Target, a rhodanese-like domain-containing protein from Paenibacillus: MNWWIELGALVSLFLIMSRIWQMRPVAGLTYVTPTAVCEFVQMDPAVKLIDIRDPVDYMECHLEGSTSIYVGRLPYVWRKELSVLDSVVILGSSAREVRKAARILKRRGFVKLYAVRAYRCQPCAGEATC

Starting binder, a nanobody (VHH): QVQLVESGGGLVQAGGSLRLSCTASGRTSSIAAMAWFRQAPGKEREFLATVYWSDGDAYYMDSVKGRFTISRDKGKNTVYLQMDSLKPEDTAVYYCTAISPSPLSPNYWGQGTQVTVSS

The predicted pose of the binder on its target:
């Protein structure tokens, strides 16, 4: 029988299992409303807004006061911007990438991790402001 | 709102073991996680380990992984730090912290317990 068909099935199963693993919930990640984010920032200056999207998307439009830290760079550069006691609000358009960022930070000992459930950077008409 | 009391610190010889305890009282339903930090004289406070309150999942800094174990007992509102293979470099004041899921609530800290490891 054709061995490459069996190899193709194994690769497909691996890709499916990898997708399922990436979709699992992140314990300790709390989803919040955009209104709650504005309250956090106004009430606690230790609240850190990180935008994990592609830097091009950040340059086009972002929430004022947020810092651009692409999720792929986060494991290498987080110490420059964050402390493990900070409240971190993760801003991203992809739930998968938000979960990835949360897992990266959780492995570093971060506990206060938040994300906006439906973050959309509004067109640059001031709708993304607090 | 939450009070934390550390215990179990003391003097121990290098290679020895200690178990620290931290008991939370007050409004403990607001605890999302508990963590251990330490601070040696003249150095910044250093994160050691965190345990998530809901599932008991734990995270460690590489410097203590394999030697220290964090655990919790929800029924006693207590977090533990088992410290094995202690080195003189582990000498510090050890602090327990309780972390709220809400950014509007402050983190809570204990007063600290001294751990001294003699060579």
């Amino acid at each position: 029988m054709n061995w490459w068909i069996e190899l193709g099935a194994l690769v497909s199963l691996f890709l499916i299992m990898s997708r399922i693993w990436q979709m699992r919930p992140v314990a300790g990640l709390t989803y919040v409303t955009p209104t709650a984010v504005c309250e956090f920032v106004q009430m606690d200056p230790a609240v850190k807004l990180i935008d994990i999207r592609d830097p091009v998307d950040y340059m086009e439009c972002h929430l004022e006061g947020s810092t651009s830290i692409y999720v792929g760079r986060l494991p290498y550069v987080w110490r420059k911007e964050l402390s493990v006691l900070d409240s971190v609000v993760i801003l991203g358009s992809s739930a998968r990438e938000v979960r990835k960022a949360a897992r990266i930070l959780k492995r570093r000992g971060f506990v206060k991790l938040y994300a906006v459930r439906a973050y959309r950077c509004q067109p640059c008409a001031g709708e993304a402001t607090c | 709102q939450v009070q934390l009391v550390e215990s179990g610190g003391g003097l121990v010889q290098a290679g020895g073991s200690l178990r620290l305890s931290c008991t939370a009282s007050g409004r403990t339903s607001s605890i999302a996680a508990m963590a251990w930090f330490r601070q040696a004289p003249g150095k910044e406070r250093e994160f050691l380990a965190t345990v998530y309150w809901s599932d008991g999942d734990a995270y460690y800094m590489d410097s203590v992984k394999g030697r220290f174990t964090i655990s919790r007992d929800k029924g006693k509102n207590t977090v533990y730090l088992q410290m094995d293979s202690l080195k003189p470099e582990d000498t510090a004041v050890y602090y327990c912290t309780a972390i709220s899921p809400s950014p509007l609530s402050p983190n809570y800290w204990g007063q600290g317990t001294q751990v001294t490891v003699s060579s």

The target site combines strand residues, including V89, K112 and Y114, with helical residues such as F40, M43 and K106. Its loops contribute the acidic D44 and the hydrophobic A46, L85 and V111. Numbering runs sequentially along each chain and follows no antibody scheme. All structures and binding outcomes here are computed, so experiments could tell a different story.

## Candidate 1

D55→E in CDR2, with S105→G and N107→R in CDR3, scores below the starting design, which remains the parent (the best design so far). Neither has a reliably placed complex, so contacts cannot explain the difference.

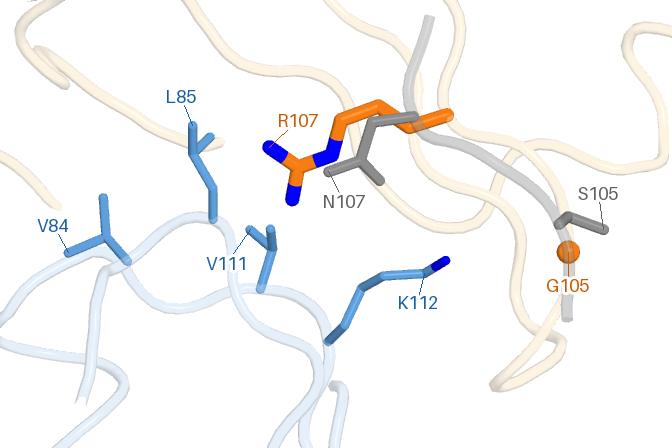
Binder replacements N107→R and S105→G, with old side chains in gray, new ones in orange and target V84, L85, V111 and K112 in blue. Here and below, any dashes link polar atoms that lie close in one sampled model; the discussion ignores those that don't recur across predictions.

## Candidate 2

The CDR3 replacements P101→T, S102→Y and P103→Q are disfavored by the calculation. Removing two prolines may loosen the loop, but there is no dependable binding geometry against which to check that idea.

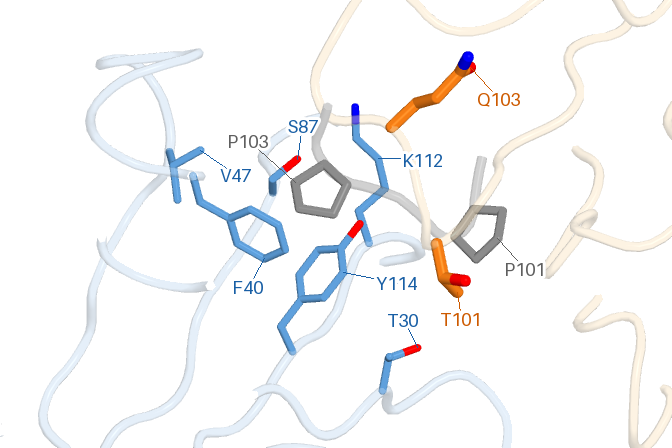
P103→Q and P101→T, with target T30, F40, S87, K112 and Y114.

## Candidate 3

Y52→W in CDR2, together with P103→A and P106→G in CDR3, is expected to hurt. The set enlarges an aromatic ring and frees the backbone at two points, and the binder's placement stays uncertain.

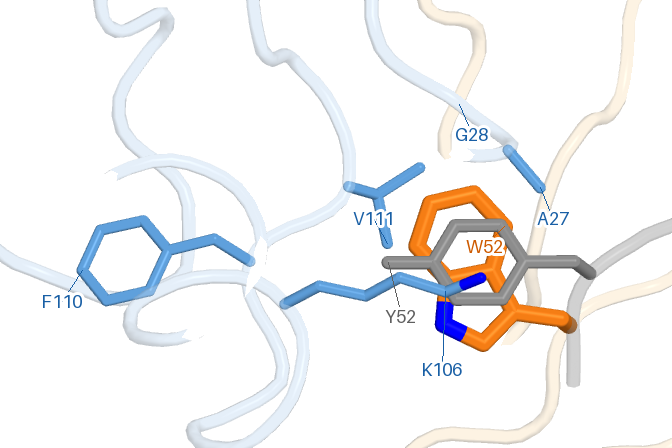
Y52→W, with target A27, G28, K106, F110 and V111.

## Candidate 4

Pairing Y59→H in CDR2 with S105→Y in CDR3 scores below the parent. A smaller, more polar ring at 59 and a bulky one at 105 yield no trustworthy contacts to interpret.

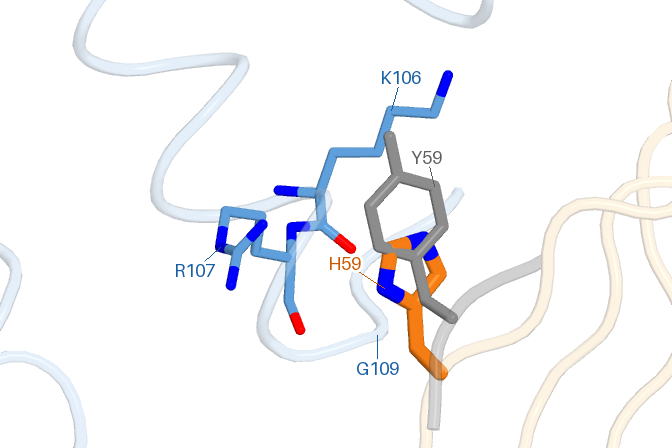
Y59→H, with target K106, R107 and G109.

## Candidate 5

A33→P in CDR1, with S102→N and L104→V in CDR3, is disfavored. Proline restricts the backbone and valine shortens a hydrophobic side chain, but without a settled complex the cause is unclear.

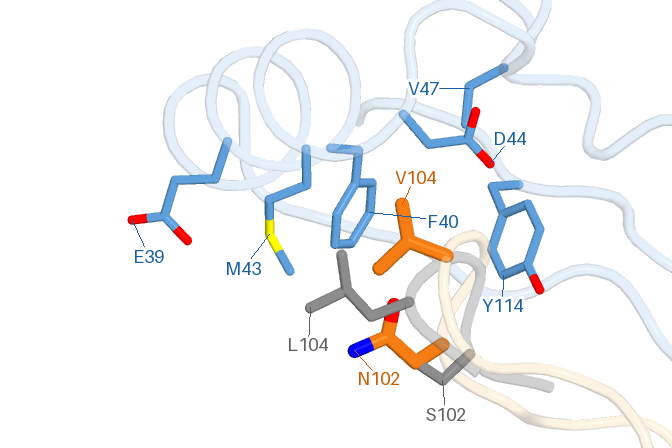
L104→V and S102→N, with target F40, M43, D44 and Y114.

## Candidate 6

D57→Y in CDR2, plus P103→D and N107→Q in CDR3, is expected to hurt. Moving a negative charge from one loop to the other leaves the binding mode unresolved, and the starting design is still the parent.

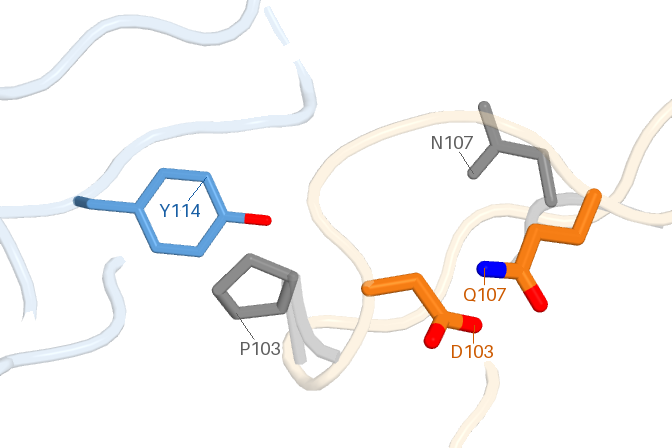
P103→D and N107→Q, with target Y114 and the old binder overlaid on the new pose.

## Candidate 7

Y59→W, S105→R and N107→W score far above the parent, and all three are carried forward. The binder now adopts a credible position on the target. Its W107 rests against target L85, V111 and K112 and hydrogen-bonds to the L85 backbone. Binder W59 lies against target K106, while R105 makes a backbone hydrogen bond with target K112.

Tryptophan plausibly suits position 107 because its broad ring can cover hydrophobic side chains and the carbon stem of a lysine while its NH donates a hydrogen bond. The arginine and glutamine tried earlier lack that ring. Still, the replacements arrive together, so none can claim the gain alone.

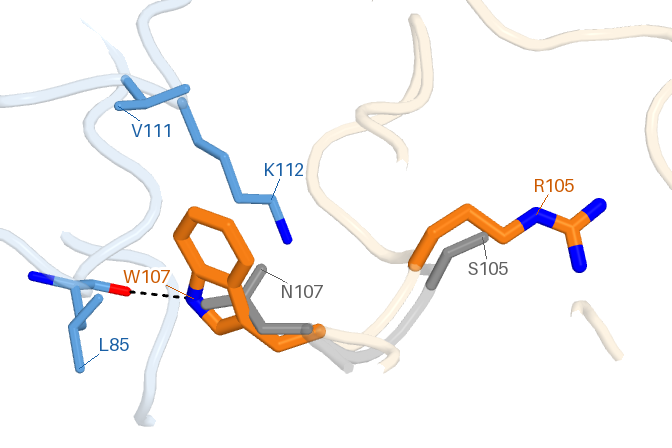
N107→W and S105→R, with target L85, V111 and K112.

## Candidate 8

W59→Y, S100→T and W107→S are strongly disfavored. In the parent, the tryptophans meet target K106 and the L85/V111 patch, and S100 has a backbone hydrogen bond with target Y114. The candidate can no longer be placed reliably. Serine is too small to cover that patch, a likely cause, though the other changes may contribute.

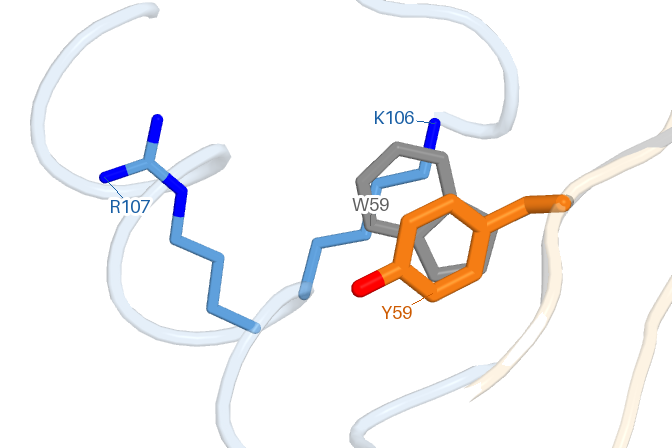
W59→Y, with target K106 and R107 and the variant overlaid on the parent's pose.

## Candidate 9

S100→Y, S102→D and P106→D, all in CDR3, are expected to help, and this candidate becomes the parent. Y100 keeps the backbone hydrogen bond that serine makes with target Y114, whereas D102 loses its own and only grazes that residue. Position 106 trades a glancing contact with target K112 for an aspartate close to target D44, where like charges should repel.

Elsewhere, binder P103 gains contact with target V32. The loop may sit more favorably as a whole, but the contacts at the replaced positions do not explain the improvement.

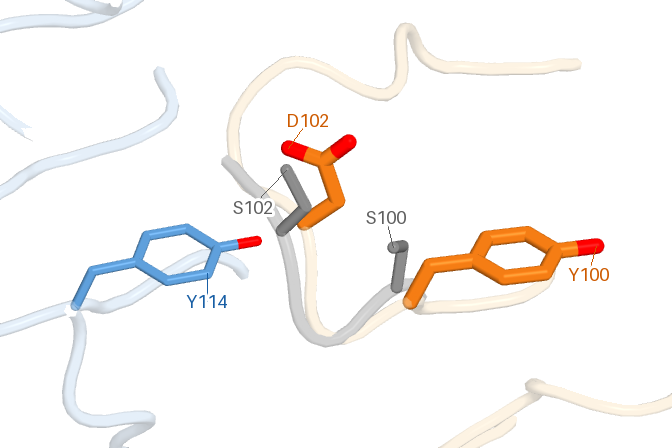
S100→Y and S102→D, with target Y114.

## Candidate 10

L104→Y with R105→S is favored by the calculation, and both pass into the new parent. L104 touches target F40 and D44; tyrosine keeps those contacts, reaches M43 and adds a backbone hydrogen bond with K112. Position 105, back to its original serine, gives up its backbone bond with target K112, but hydrogen-bonds to target D44 through both backbone and side chain and nestles against A46.

The neighbors adjust too. Binder D102 gains contact with target F40 and a backbone bond with Y114, binder D106 gains a backbone bond with target K112, and P103 leaves target V32. A larger ring beside a small polar residue seems to fit the end of this target helix, although their contributions cannot be separated.

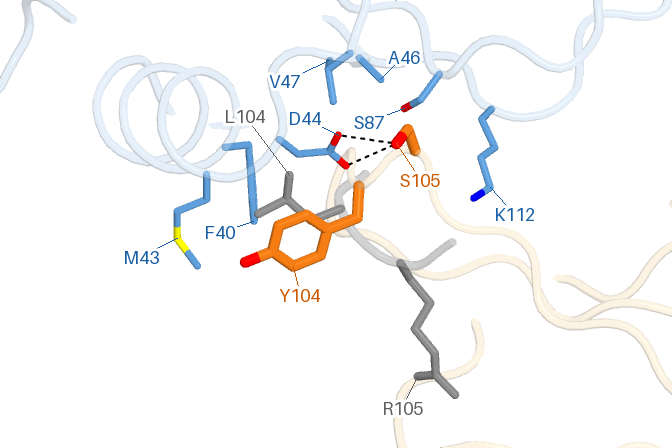
L104→Y and R105→S, with target F40, M43, D44, A46 and K112.

## Candidate 11

W59→Y and P103→A score below the parent. Tyrosine still lies against target K106, as tryptophan does. At 103, proline's contacts with target F40, V89 and Y114 and its backbone bond with S87 give way to a backbone bond between alanine and target K112.

Binder Y100 also loses its bond with target Y114, while D102 and Y104 no longer rest on target F40 and D44, respectively. This pattern suggests that proline both fills a hydrophobic space and shapes the loop, though a cost from W59→Y is not excluded.

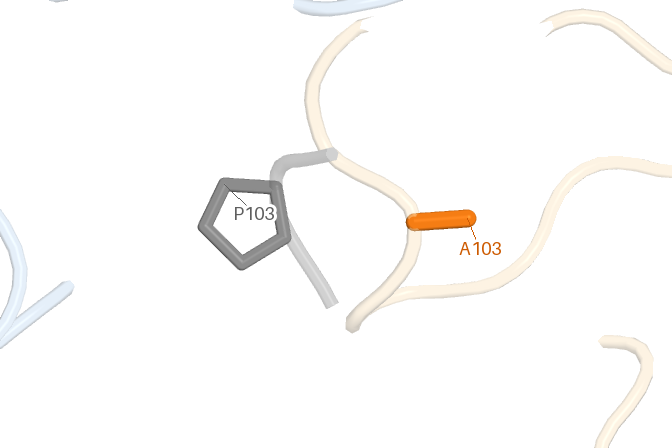
P103→A, with the old binder overlaid on the new pose and no target residue near enough to draw.

## Candidate 12

I99→D, Y104→L and W107→S are expected to hurt severely. The parent's I99 and W107 both touch target V111, and Y104 meets target F40 and M43; the candidate has no dependable placement. Leucine at 104 is compatible with a defined complex in earlier parents, so suspicion falls more on losing the tryptophan and putting a charge beside a hydrophobic patch.

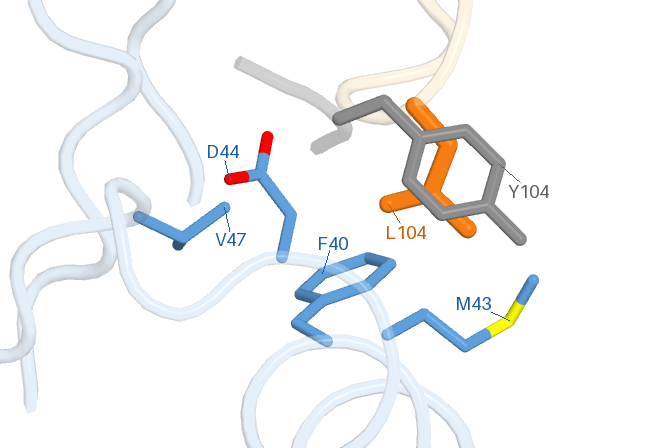
Y104→L, with target F40, M43, D44 and V47.

## Candidate 13

D102→M with W107→A scores far below the parent. The complex becomes uncertain, leaving no clear counterpart to D102's contacts with target F40 and Y114 or W107's around target L85. Alanine offers neither tryptophan's surface nor its side-chain hydrogen bond, which may account for the drop, but methionine's effect is not isolated.

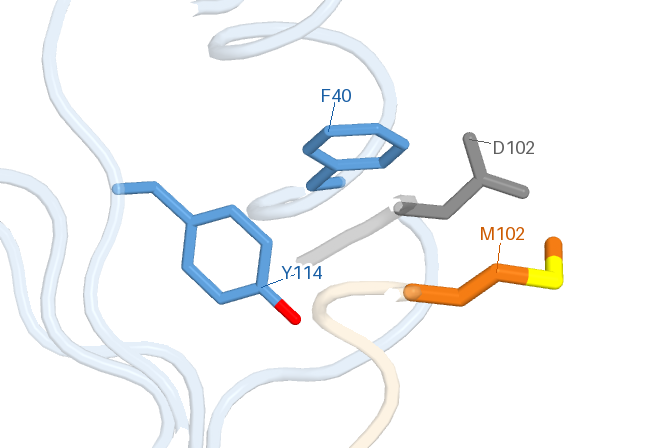
D102→M, with target F40 and Y114.

## Candidate 14

D102→S and Y104→I score about level with the parent, which is retained. Serine keeps the backbone bond with target Y114 but loses contact with F40. Isoleucine gives up tyrosine's packing against target F40, M43 and D44, keeps the backbone bond with K112 and adds one with S87, as binder P103 loses its own bond there.

Binder D106 also no longer sits close to target D44. Relief of that repulsion may offset the lost packing.

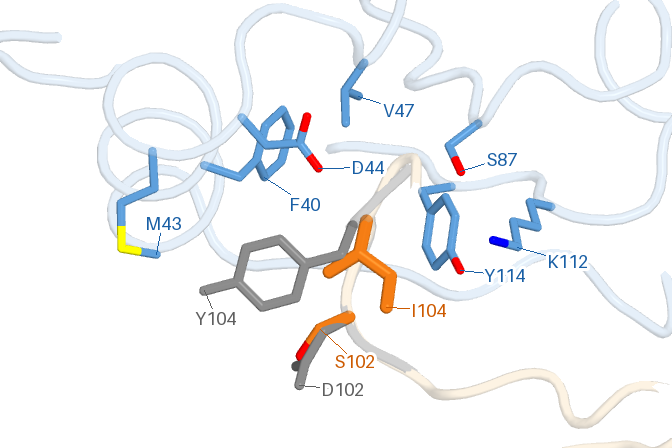
Y104→I and D102→S, with target F40, M43, D44, S87, K112 and Y114.

## Candidate 15

D102→Y and W107→V are heavily disfavored. The parent's contacts with target F40, Y114 and the L85/V111 patch give way to an unresolved complex. Valine is hydrophobic but short and has no side-chain donor, so greasiness alone may not suffice at 107. A bulky residue at 102 could also be costly.

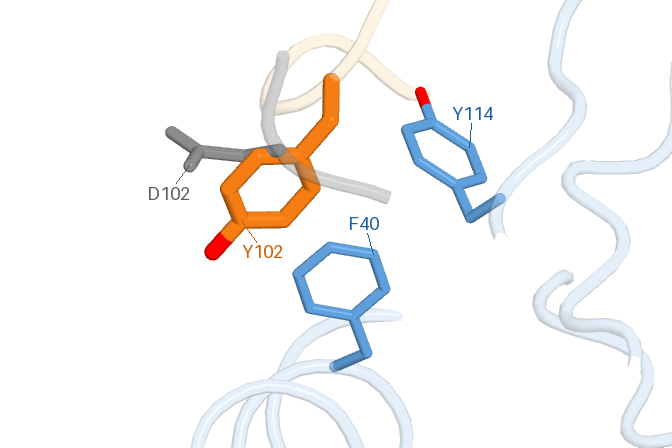
D102→Y, with target F40 and Y114.

## Candidate 16

Y100→P, D102→Y and P103→H score far below the parent. No reliable placement survives, even with W107 present. All three original residues engage target Y114. Proline at 100 removes a backbone NH, and larger rings at 102 and 103 may crowd the space by target F40; any of these could unseat the loop.

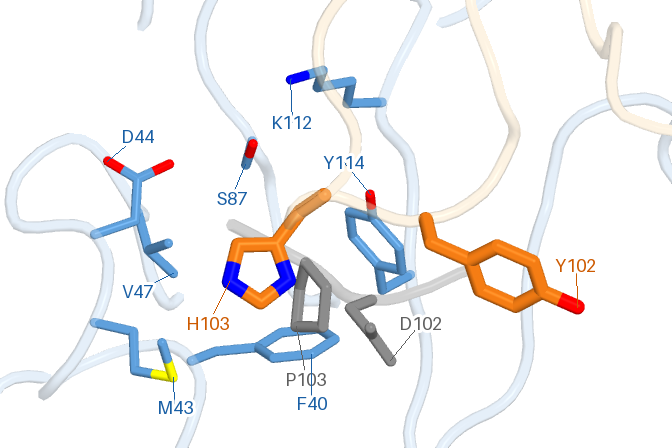
P103→H and D102→Y, with target F40, M43, D44, S87, K112 and Y114.

## What the target wants

Candidate 10 is the best design overall and scores far above the start: QVQLVESGGGLVQAGGSLRLSCTASGRTSSIAAMAWFRQAPGKEREFLATVYWSDGDAWYMDSVKGRFTISRDKGKNTVYLQMDSLKPEDTAVYYCTAIYPDPYSDWYWGQGTQVTVSS

It carries Y59→W, S100→Y, S102→D, L104→Y, P106→D and N107→W, and its interface is predicted with moderate confidence.

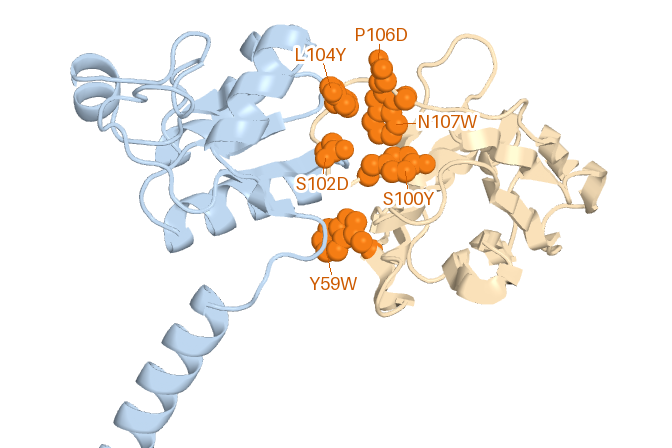
The whole final complex, with the target in pale blue, the binder in pale orange and side chains that differ from the start as orange spheres.

The predictions favor an interface led by CDR3, with tryptophan at 107 covering target L85, V111 and K112. Every candidate that removes it falls sharply, although each also changes something else. Binder I99 and framework F37 and F47 add hydrophobic contact around target V111. In CDR2, aromatic Y52 and W59 meet target K106, a contact that tyrosine at 59 also makes.

Along CDR3, the calculation favors proline at 103 against target F40, V89 and Y114, and tyrosine at 104 paired with a small hydrogen-bonding serine at 105 beside target D44. Backbone bonds with target K112 and Y114 appear to hold this stretch in place. Positions 102 and 104 have some latitude, since serine and isoleucine together do about as well.

The predictions argue against combinations that shrink 107, put a charge at 99, replace P103, introduce proline at 100 or add bulk at 102. Binder D106 near target D44 remains a possible liability that no candidate tests on its own.